# Side-chain changes in a nanobody against AF_1052

The target is the uncharacterized protein AF_1052 from Archaeoglobus fulgidus.

Target sequence: HSYTSVSGNLNEKVETDIEIIFVKVTGDATKVNVYFWVKNTGSTRLDADLVRMSDIFFTSSTTYLHFTGSDTGVTFTIENGDGDEYWERGETLKVAVENIDANQMPQDEYLLTFVLYNGVRANDYFSW

Starting nanobody: QVQLVESGGGLVQPGGSLRLSCAASGRSGGFFNLDNMAWFRQAPGQGLEAVATISWEDDKIYYADSVKGRFTISRDNSKNTLYLQMNSLRAEDTAVYYCAAKNRQEFGRYYWGQGTLVTVSS

Predicted complex (target, then binder):
Amino acid sequence: HSYTSVSGNLNEKVETDIEIIFVKVTGDATKVNVYFWVKNTGSTRLDADLVRMSDIFFTSSTTYLHFTGSDTGVTFTIENGDGDEYWERGETLKVAVENIDANQMPQDEYLLTFVLYNGVRANDYFSW
Amino acid sequence: QVQLVESGGGLVQPGGSLRLSCAASGRSGGFFNLDNMAWFRQAPGQGLEAVATISWEDDKIYYADSVKGRFTISRDNSKNTLYLQMNSLRAEDTAVYYCAAKNRQEFGRYYWGQGTLVTVSS
Repeated sequence: HSYTSVSGNLNEKVETDIEIIFVKVTGDATKVNVYFWVKNTGSTRLDADLVRMSDIFFTSSTTYLHFTGSDTGVTFTIENGDGDEYWERGETLKVAVENIDANQMPQDEYLLTFVLYNGVRANDYFSW
Repeated sequence: QVQLVESGGGLVQPGGSLRLSCAASGRSGGFFNLDNMAWFRQAPGQGLEAVATISWEDDKIYYADSVKGRFTISRDNSKNTLYLQMNSLRAEDTAVYYCAAKNRQEFGRYYWGQGTLVTVSS
């Protein structure tokens, strides 16, 4: 059998699969923190430096918030990785978005969208 | 609406064992159905750490490296109860332990317990 690859980027995207497994929100009248855990359910290991450039969206009927790994308060941690250079199959990524101004994130139901650097995405809902 | 209640925390010496329980309660019938369940912990001054996760298919169990080989997660679906058997406890296991569950049918609904304190100290 022969397989013609269109591109390395396309092959990685086809082999990538992720799942948001838990979301936790904490906060008070001034600050909101959102934590979520993402499992690498695909067959590809992902470069941790590139993963840290992924996009995070919280959207509701009234609110649109966008974060990246370069924003203050955003951290990415591969919690069970051996060698933090890659996010391997079966490993969990903890994403923390901390110290969001509560005035910018009213209590509502939000869609969380996590978009990897290669365009693969996972969605989930959470309430705040 | 699902409510999660943890129990079984307490003070234990290093090398000891504890078993945590997390009872899920709520509407029976209808669409109540839990998918992923997990134990999380938060040590003083630390963030939440995912300790162990178990999926509905039960052959998809995950453990943090820090507890692998010492902790065992299990689930009794007939009782809607999640367990964490903690053996060979160490001082660094001291934390508030939280039970969490994902609702299979209400996409994006997560339930969290109030936590139970485990203190490992001589």

The site lies mostly on the target's β-strands. Target Phe22 meets the nanobody's framework and its binding loops CDR1 and CDR3, while target Lys24 and Trp37 lie against the framework. The target's acidic residues here include Glu19, Glu109 and Asp124.

Numbering runs sequentially along each chain. Every change is in the binder, and each variant is compared with its parent, the best design so far. All structures and binding effects here are predictions, not measurements.

## Tyr110→Asn

What is the predicted binding consequence of Tyr110→Asn?

None. In CDR3, tyrosine rests against target Phe22 and Val23 and hydrogen-bonds to Asp124. Asparagine keeps the Phe22 and Asp124 contacts but trades packing against Val23 for a hydrogen bond to its backbone. The exchange appears roughly even, and the parent stays.

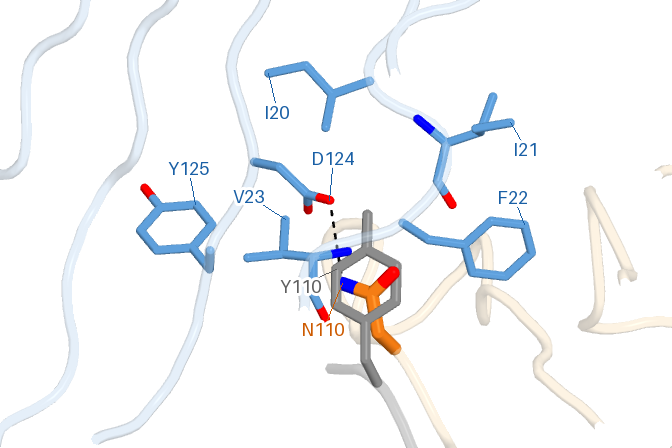
Tyr110→Asn near target Phe22, Val23 and Asp124, with the old side chain gray, the new one orange and target residues blue. These views use one predicted model apiece and draw its polar contacts as dashes; the description keeps to bonds found in a majority of the models.

## Tyr110→Ser

How would Tyr110→Ser change engagement with the target?

It strengthens predicted engagement and is carried forward. Serine gives up the bond to target Asp124, still touches Phe22 and hydrogen-bonds to the Val23 backbone. Binder Lys102 gains a bond to the target's Ile20 backbone. Both bonds also appear with asparagine, so serine's advantage may come from its smaller size letting the loop settle.

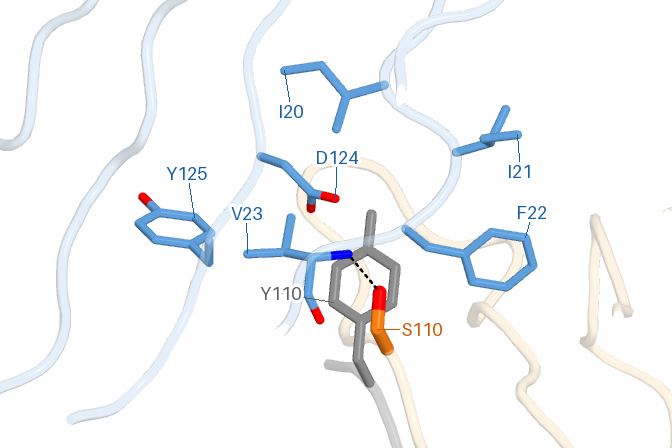
Tyr110→Ser beside target Phe22, Val23 and Asp124.

## Lys102→Tyr

Does Lys102→Tyr improve binding, or is it a liability?

It is a predicted liability, so lysine stays. This CDR3 lysine forms a salt bridge with target Asp124. Tyrosine keeps the bond to the target's Ile20 backbone and lies along the strand from Glu19 to Phe22, but broader packing apparently cannot replace the charge pair.

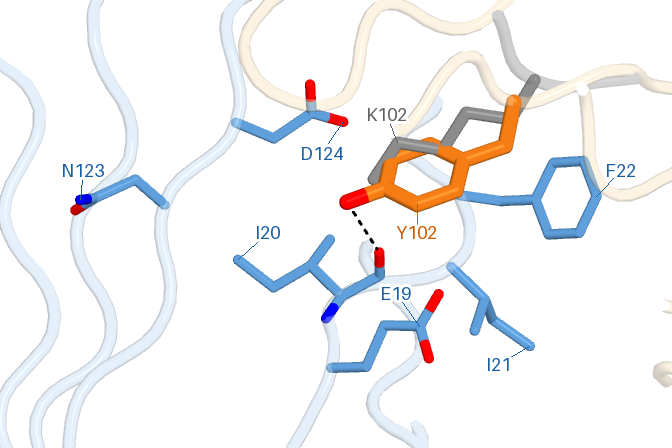
Lys102→Tyr with target Glu19 through Phe22 and Asp124.

## Asn36→Asp + Phe107→Lys + Ser110→Asn

Can Asn36→Asp + Phe107→Lys + Ser110→Asn out-bind the parent?

No, it is predicted to fall short. In CDR1, Asp36 replaces a hydrogen bond to target Glu19 with a nearby like charge. In CDR3, Lys107 bonds to the target's Asn123 backbone but loses phenylalanine's contact with Tyr125, while Asn110 keeps serine's contacts. Repulsion and lost aromatic packing are plausible costs, though neither is isolated.

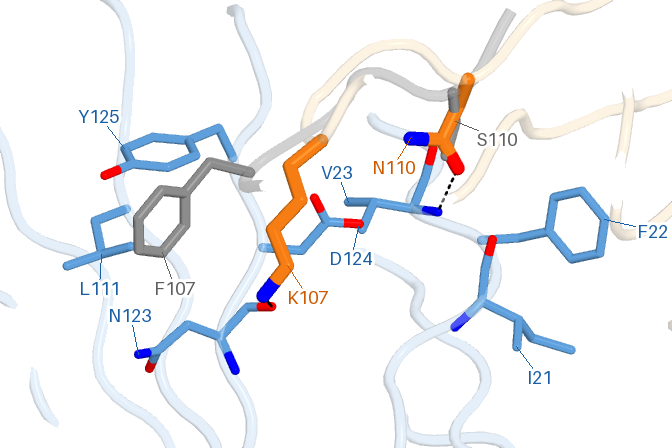
Ser110→Asn + Phe107→Lys near target Val23, Asn123 and Tyr125.

## Asn36→Tyr + Lys60→Tyr

What impact does Asn36→Tyr + Lys60→Tyr have on binding strength?

Computed binding strength increases greatly, making this the new parent. Tyr36 preserves the hydrogen bond to target Glu19 and the contacts with Ile21 and Phe22, adding packing against Glu19 itself. In CDR2, Lys60 sits near the like-charged target Arg89, whereas Tyr60 leans on target Lys39 and bonds to the Gly90 backbone. Fuller packing and relief of repulsion may both contribute.

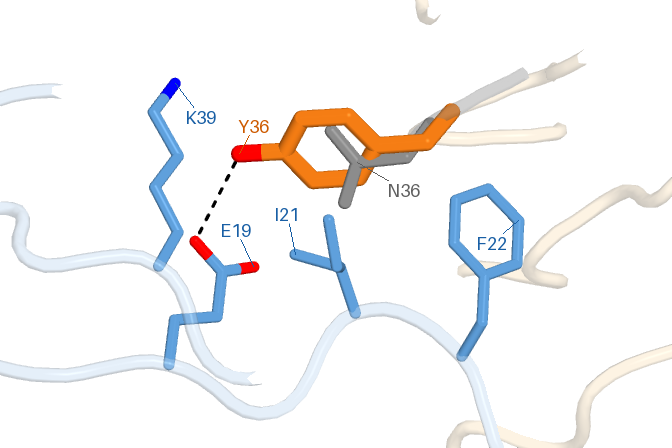
Asn36→Tyr among target Glu19, Ile21, Phe22 and Lys39.

## Arg109→Lys

What is the likely effect of Arg109→Lys?

No real change is predicted, and arginine stays. From CDR3 it forms a salt bridge with target Glu109 and a hydrogen bond to Ser127. The shorter lysine only grazes the target, but binder Gly108 gains a backbone bond with target Tyr125, which may compensate.

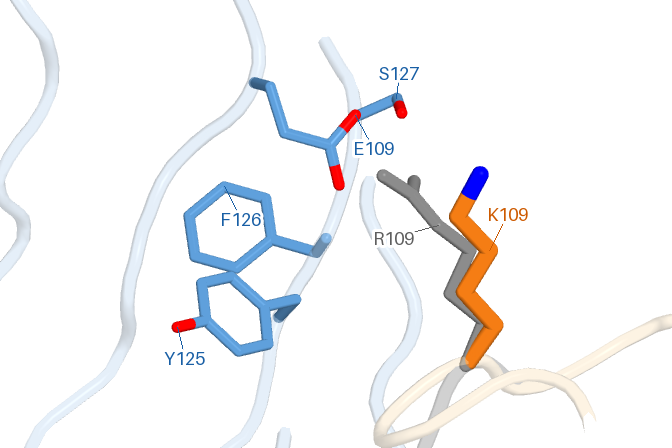
Arg109→Lys beside target Glu109, Tyr125 and Ser127.

## Tyr36→Met + Tyr60→Asn + Gly108→Tyr

Which word describes the predicted binding consequence of Tyr36→Met + Tyr60→Asn + Gly108→Tyr?

Decline. Met36 retains target Phe22 but loses Glu19 and Ile21, and Asn60 scarcely reaches target Lys39. In CDR3, Tyr108 meets target Tyr125 while binder Phe107 loses it. Any of these losses could matter, and the parent is kept.

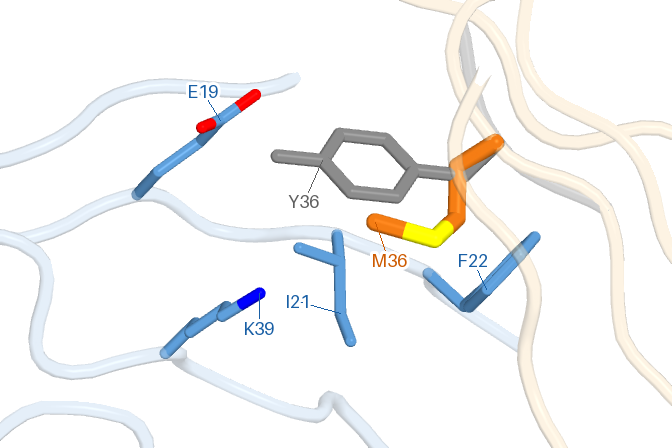
Tyr36→Met with target Glu19, Ile21 and Phe22.

## Lys102→Met

How would Lys102→Met alter engagement with the target?

It weakens modelled engagement and is set aside. Methionine touches target Glu19 and Ile21 but makes neither the Asp124 salt bridge nor the Ile20 backbone bond. Since it resembles lysine in length, the charged tip is probably what counts.

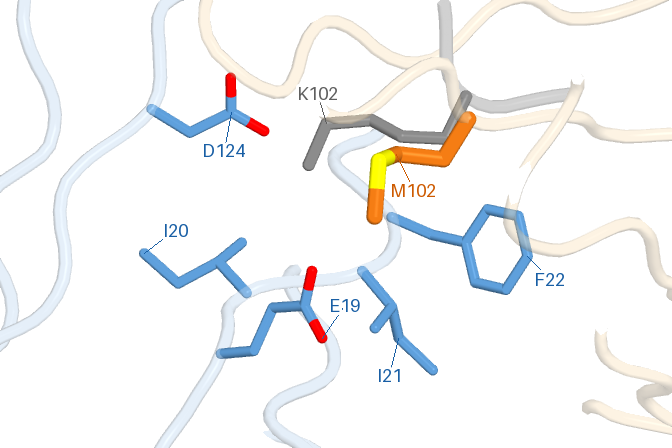
Lys102→Met near target Glu19, Ile20, Ile21 and Asp124.

## Gly108→Lys + Arg109→Tyr

Is Gly108→Lys + Arg109→Tyr an improvement or a liability?

It is predicted to be a severe liability. The variant cannot be placed reliably on the target, so its contacts offer no explanation. It removes the arginine that engages target Glu109 and Ser127, and adds a side chain at binder position 108, where room may be scarce.

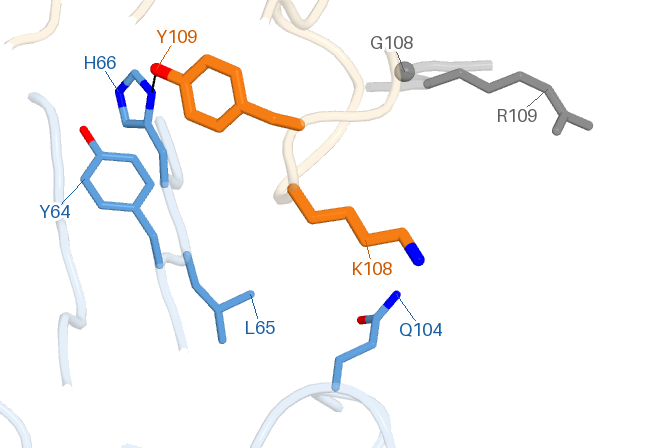
Gly108→Lys + Arg109→Tyr, with the parent overlaid on the variant's pose, near target Tyr64, Leu65, His66 and Gln104.

## Ser28→Thr + Leu34→Ile + Asp35→Arg

Can Ser28→Thr + Leu34→Ile + Asp35→Arg out-bind the parent?

Yes, it is predicted to, and all three CDR1 changes are carried forward. Positions 28 and 34 make no lasting target contact before or after. Arg35 turns a like-charge encounter with target Glu19 into a salt bridge, the likeliest explanation, although it is not tested alone. Binder Phe107 also gains contact with target Leu111 and Asn123.

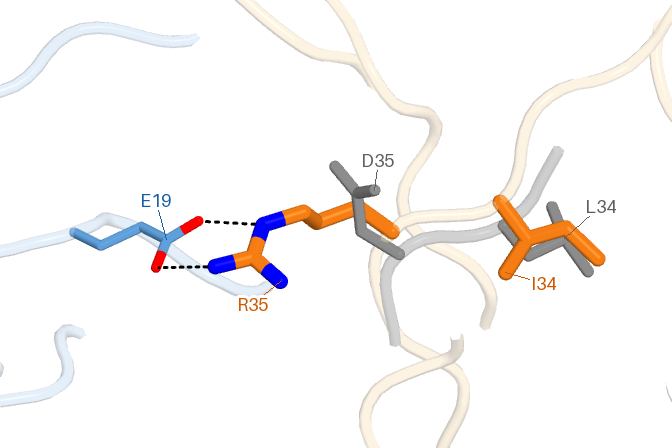
Asp35→Arg + Leu34→Ile with target Glu19.

## Gly108→Phe + Ser110→Tyr

What does Gly108→Phe + Ser110→Tyr do to binding strength?

Predicted strength decreases sharply. The parent's Gly108 uses its backbone to hydrogen-bond with target Asp124 and Tyr125; phenylalanine loses both bonds and merely brushes Ser127. Tyr110 covers more surface and bonds to target Asp124, but forfeits the Val23 backbone bond. Added bulk probably keeps the CDR3 backbone from seating closely.

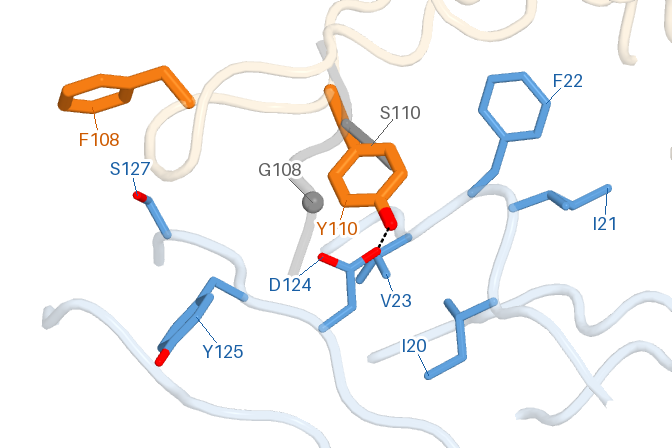
Gly108→Phe + Ser110→Tyr near target Val23, Asp124, Tyr125 and Ser127.

## Ala38→Ile + Lys102→Met + Arg109→Val

What is the likely effect of Ala38→Ile + Lys102→Met + Arg109→Val?

A large loss in binding is expected. No dependable arrangement of the complex emerges, so only the parent's contacts offer clues. The variant removes the salt-bridge partners of target Asp124 and Glu109, and enlarges a CDR1 alanine that sits against target Phe22. Of these changes, only Lys102→Met has been seen to hurt alone.

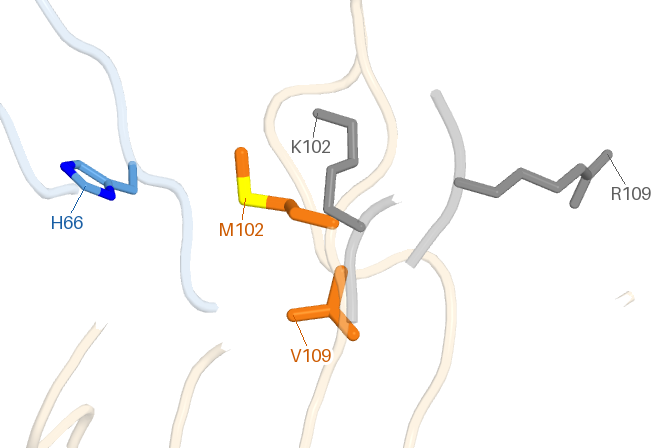
Lys102→Met + Arg109→Val near target His66, with the parent superimposed on the variant's pose.

## Gly108→Met + Ser110→Ile

What is predicted for binding with Gly108→Met + Ser110→Ile?

Decline, and a steep one. The new contacts are too uncertain to interpret. Isoleucine lacks serine's hydroxyl for bonding to the target's Val23 backbone, and methionine may crowd the spot where glycine approaches target Asp124 and Tyr125.

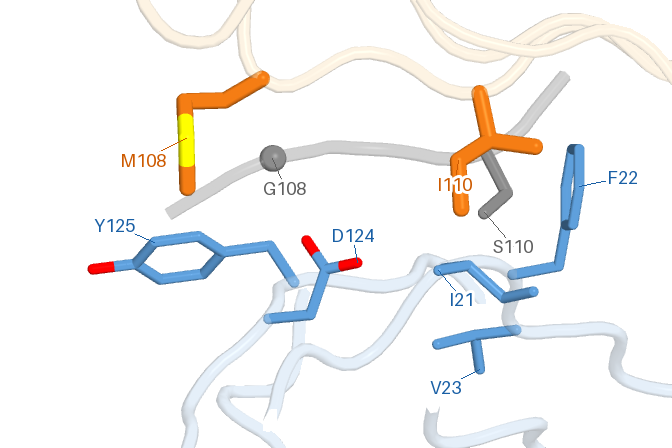
Gly108→Met + Ser110→Ile with target Phe22, Val23, Asp124 and Tyr125.

## Lys102→Tyr alongside Arg35 and Tyr36

How would Lys102→Tyr change engagement in the current parent?

It greatly weakens predicted engagement. The salt bridge to target Asp124 and the Ile20 backbone bond both disappear. Tyr102 instead hydrogen-bonds to target Glu19, while binder Arg35 and Tyr36 lose their hold on that residue. This disruption of neighbours may explain why the change costs more than it does in the earlier parent.

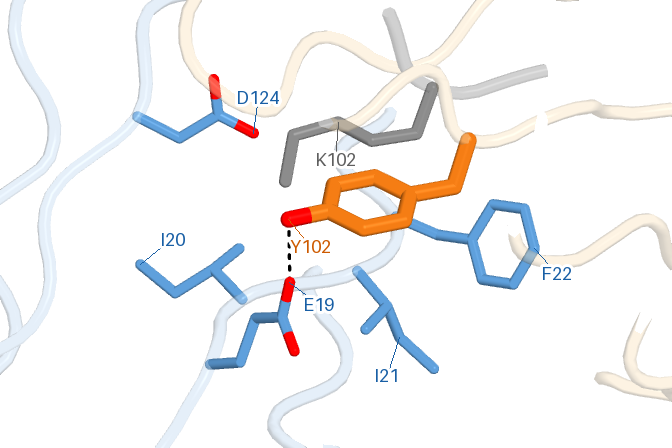
Lys102→Tyr beside target Glu19, Ile20, Phe22 and Asp124.

## Tyr60→Trp

Does Tyr60→Trp improve binding, or is it a liability?

It slightly improves predicted binding and is kept. Both rings rest against target Lys39, and the larger indole may cover it better. Binder Arg35 also comes near that like-charged lysine, so the contacts do not clearly explain the small gain.

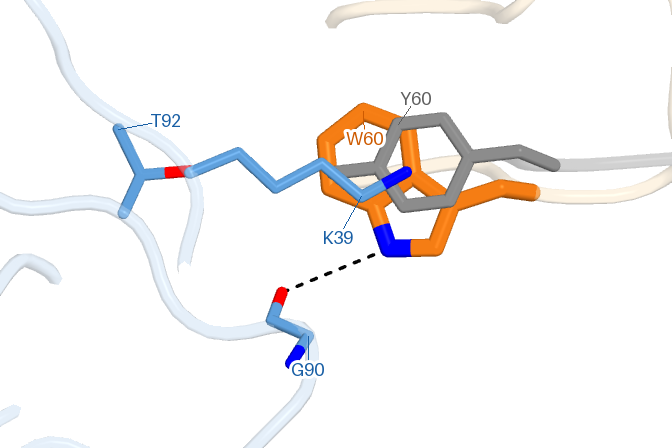
Tyr60→Trp near target Lys39, Gly90 and Thr92.

## Which design ranks highest?

The best carries Ser28→Thr + Leu34→Ile + Asp35→Arg + Asn36→Tyr + Lys60→Trp + Tyr110→Ser. It is predicted to bind far better than the starting nanobody, with a confidently modelled interface.

Its sequence: QVQLVESGGGLVQPGGSLRLSCAASGRTGGFFNIRYMAWFRQAPGQGLEAVATISWEDDWIYYADSVKGRFTISRDNSKNTLYLQMNSLRAEDTAVYYCAAKNRQEFGRSYWGQGTLVTVSS

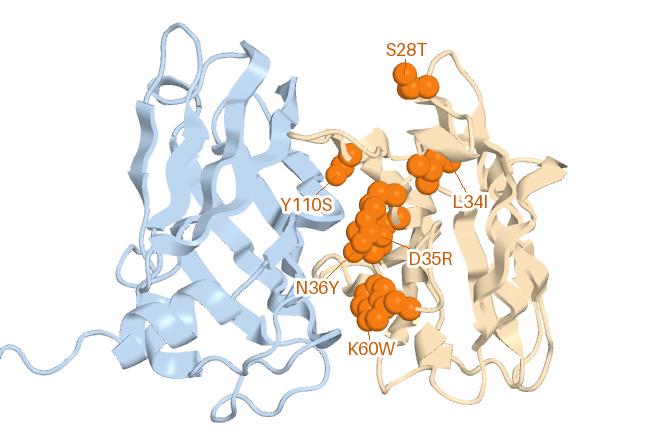
The whole final complex, with the target pale blue, the binder pale orange and side chains that differ from the start as orange spheres.

## What does this target want from a binder?

The predictions favor positive charges facing the target's acids: above all Lys102 against Asp124, and probably Arg35 against Glu19. Binder position 109, near target Glu109, accepts arginine or lysine.

They also favor aromatic side chains at binder positions 36, 60 and 107, though that evidence comes mostly from combined changes. Tyr36 spans target Glu19, Ile21 and Phe22, Trp60 covers target Lys39, and Phe107 meets target Tyr125. The framework's Phe40, Leu48 and Trp112, never varied, surround target Trp37.

Where CDR3 bonds to the target's backbone, small residues fare best, with glycine at 108 and serine at 110. The predictions argue against bulk at those positions, against a neutral replacement for Lys102 and, more tentatively, against acidic side chains beside target Glu19.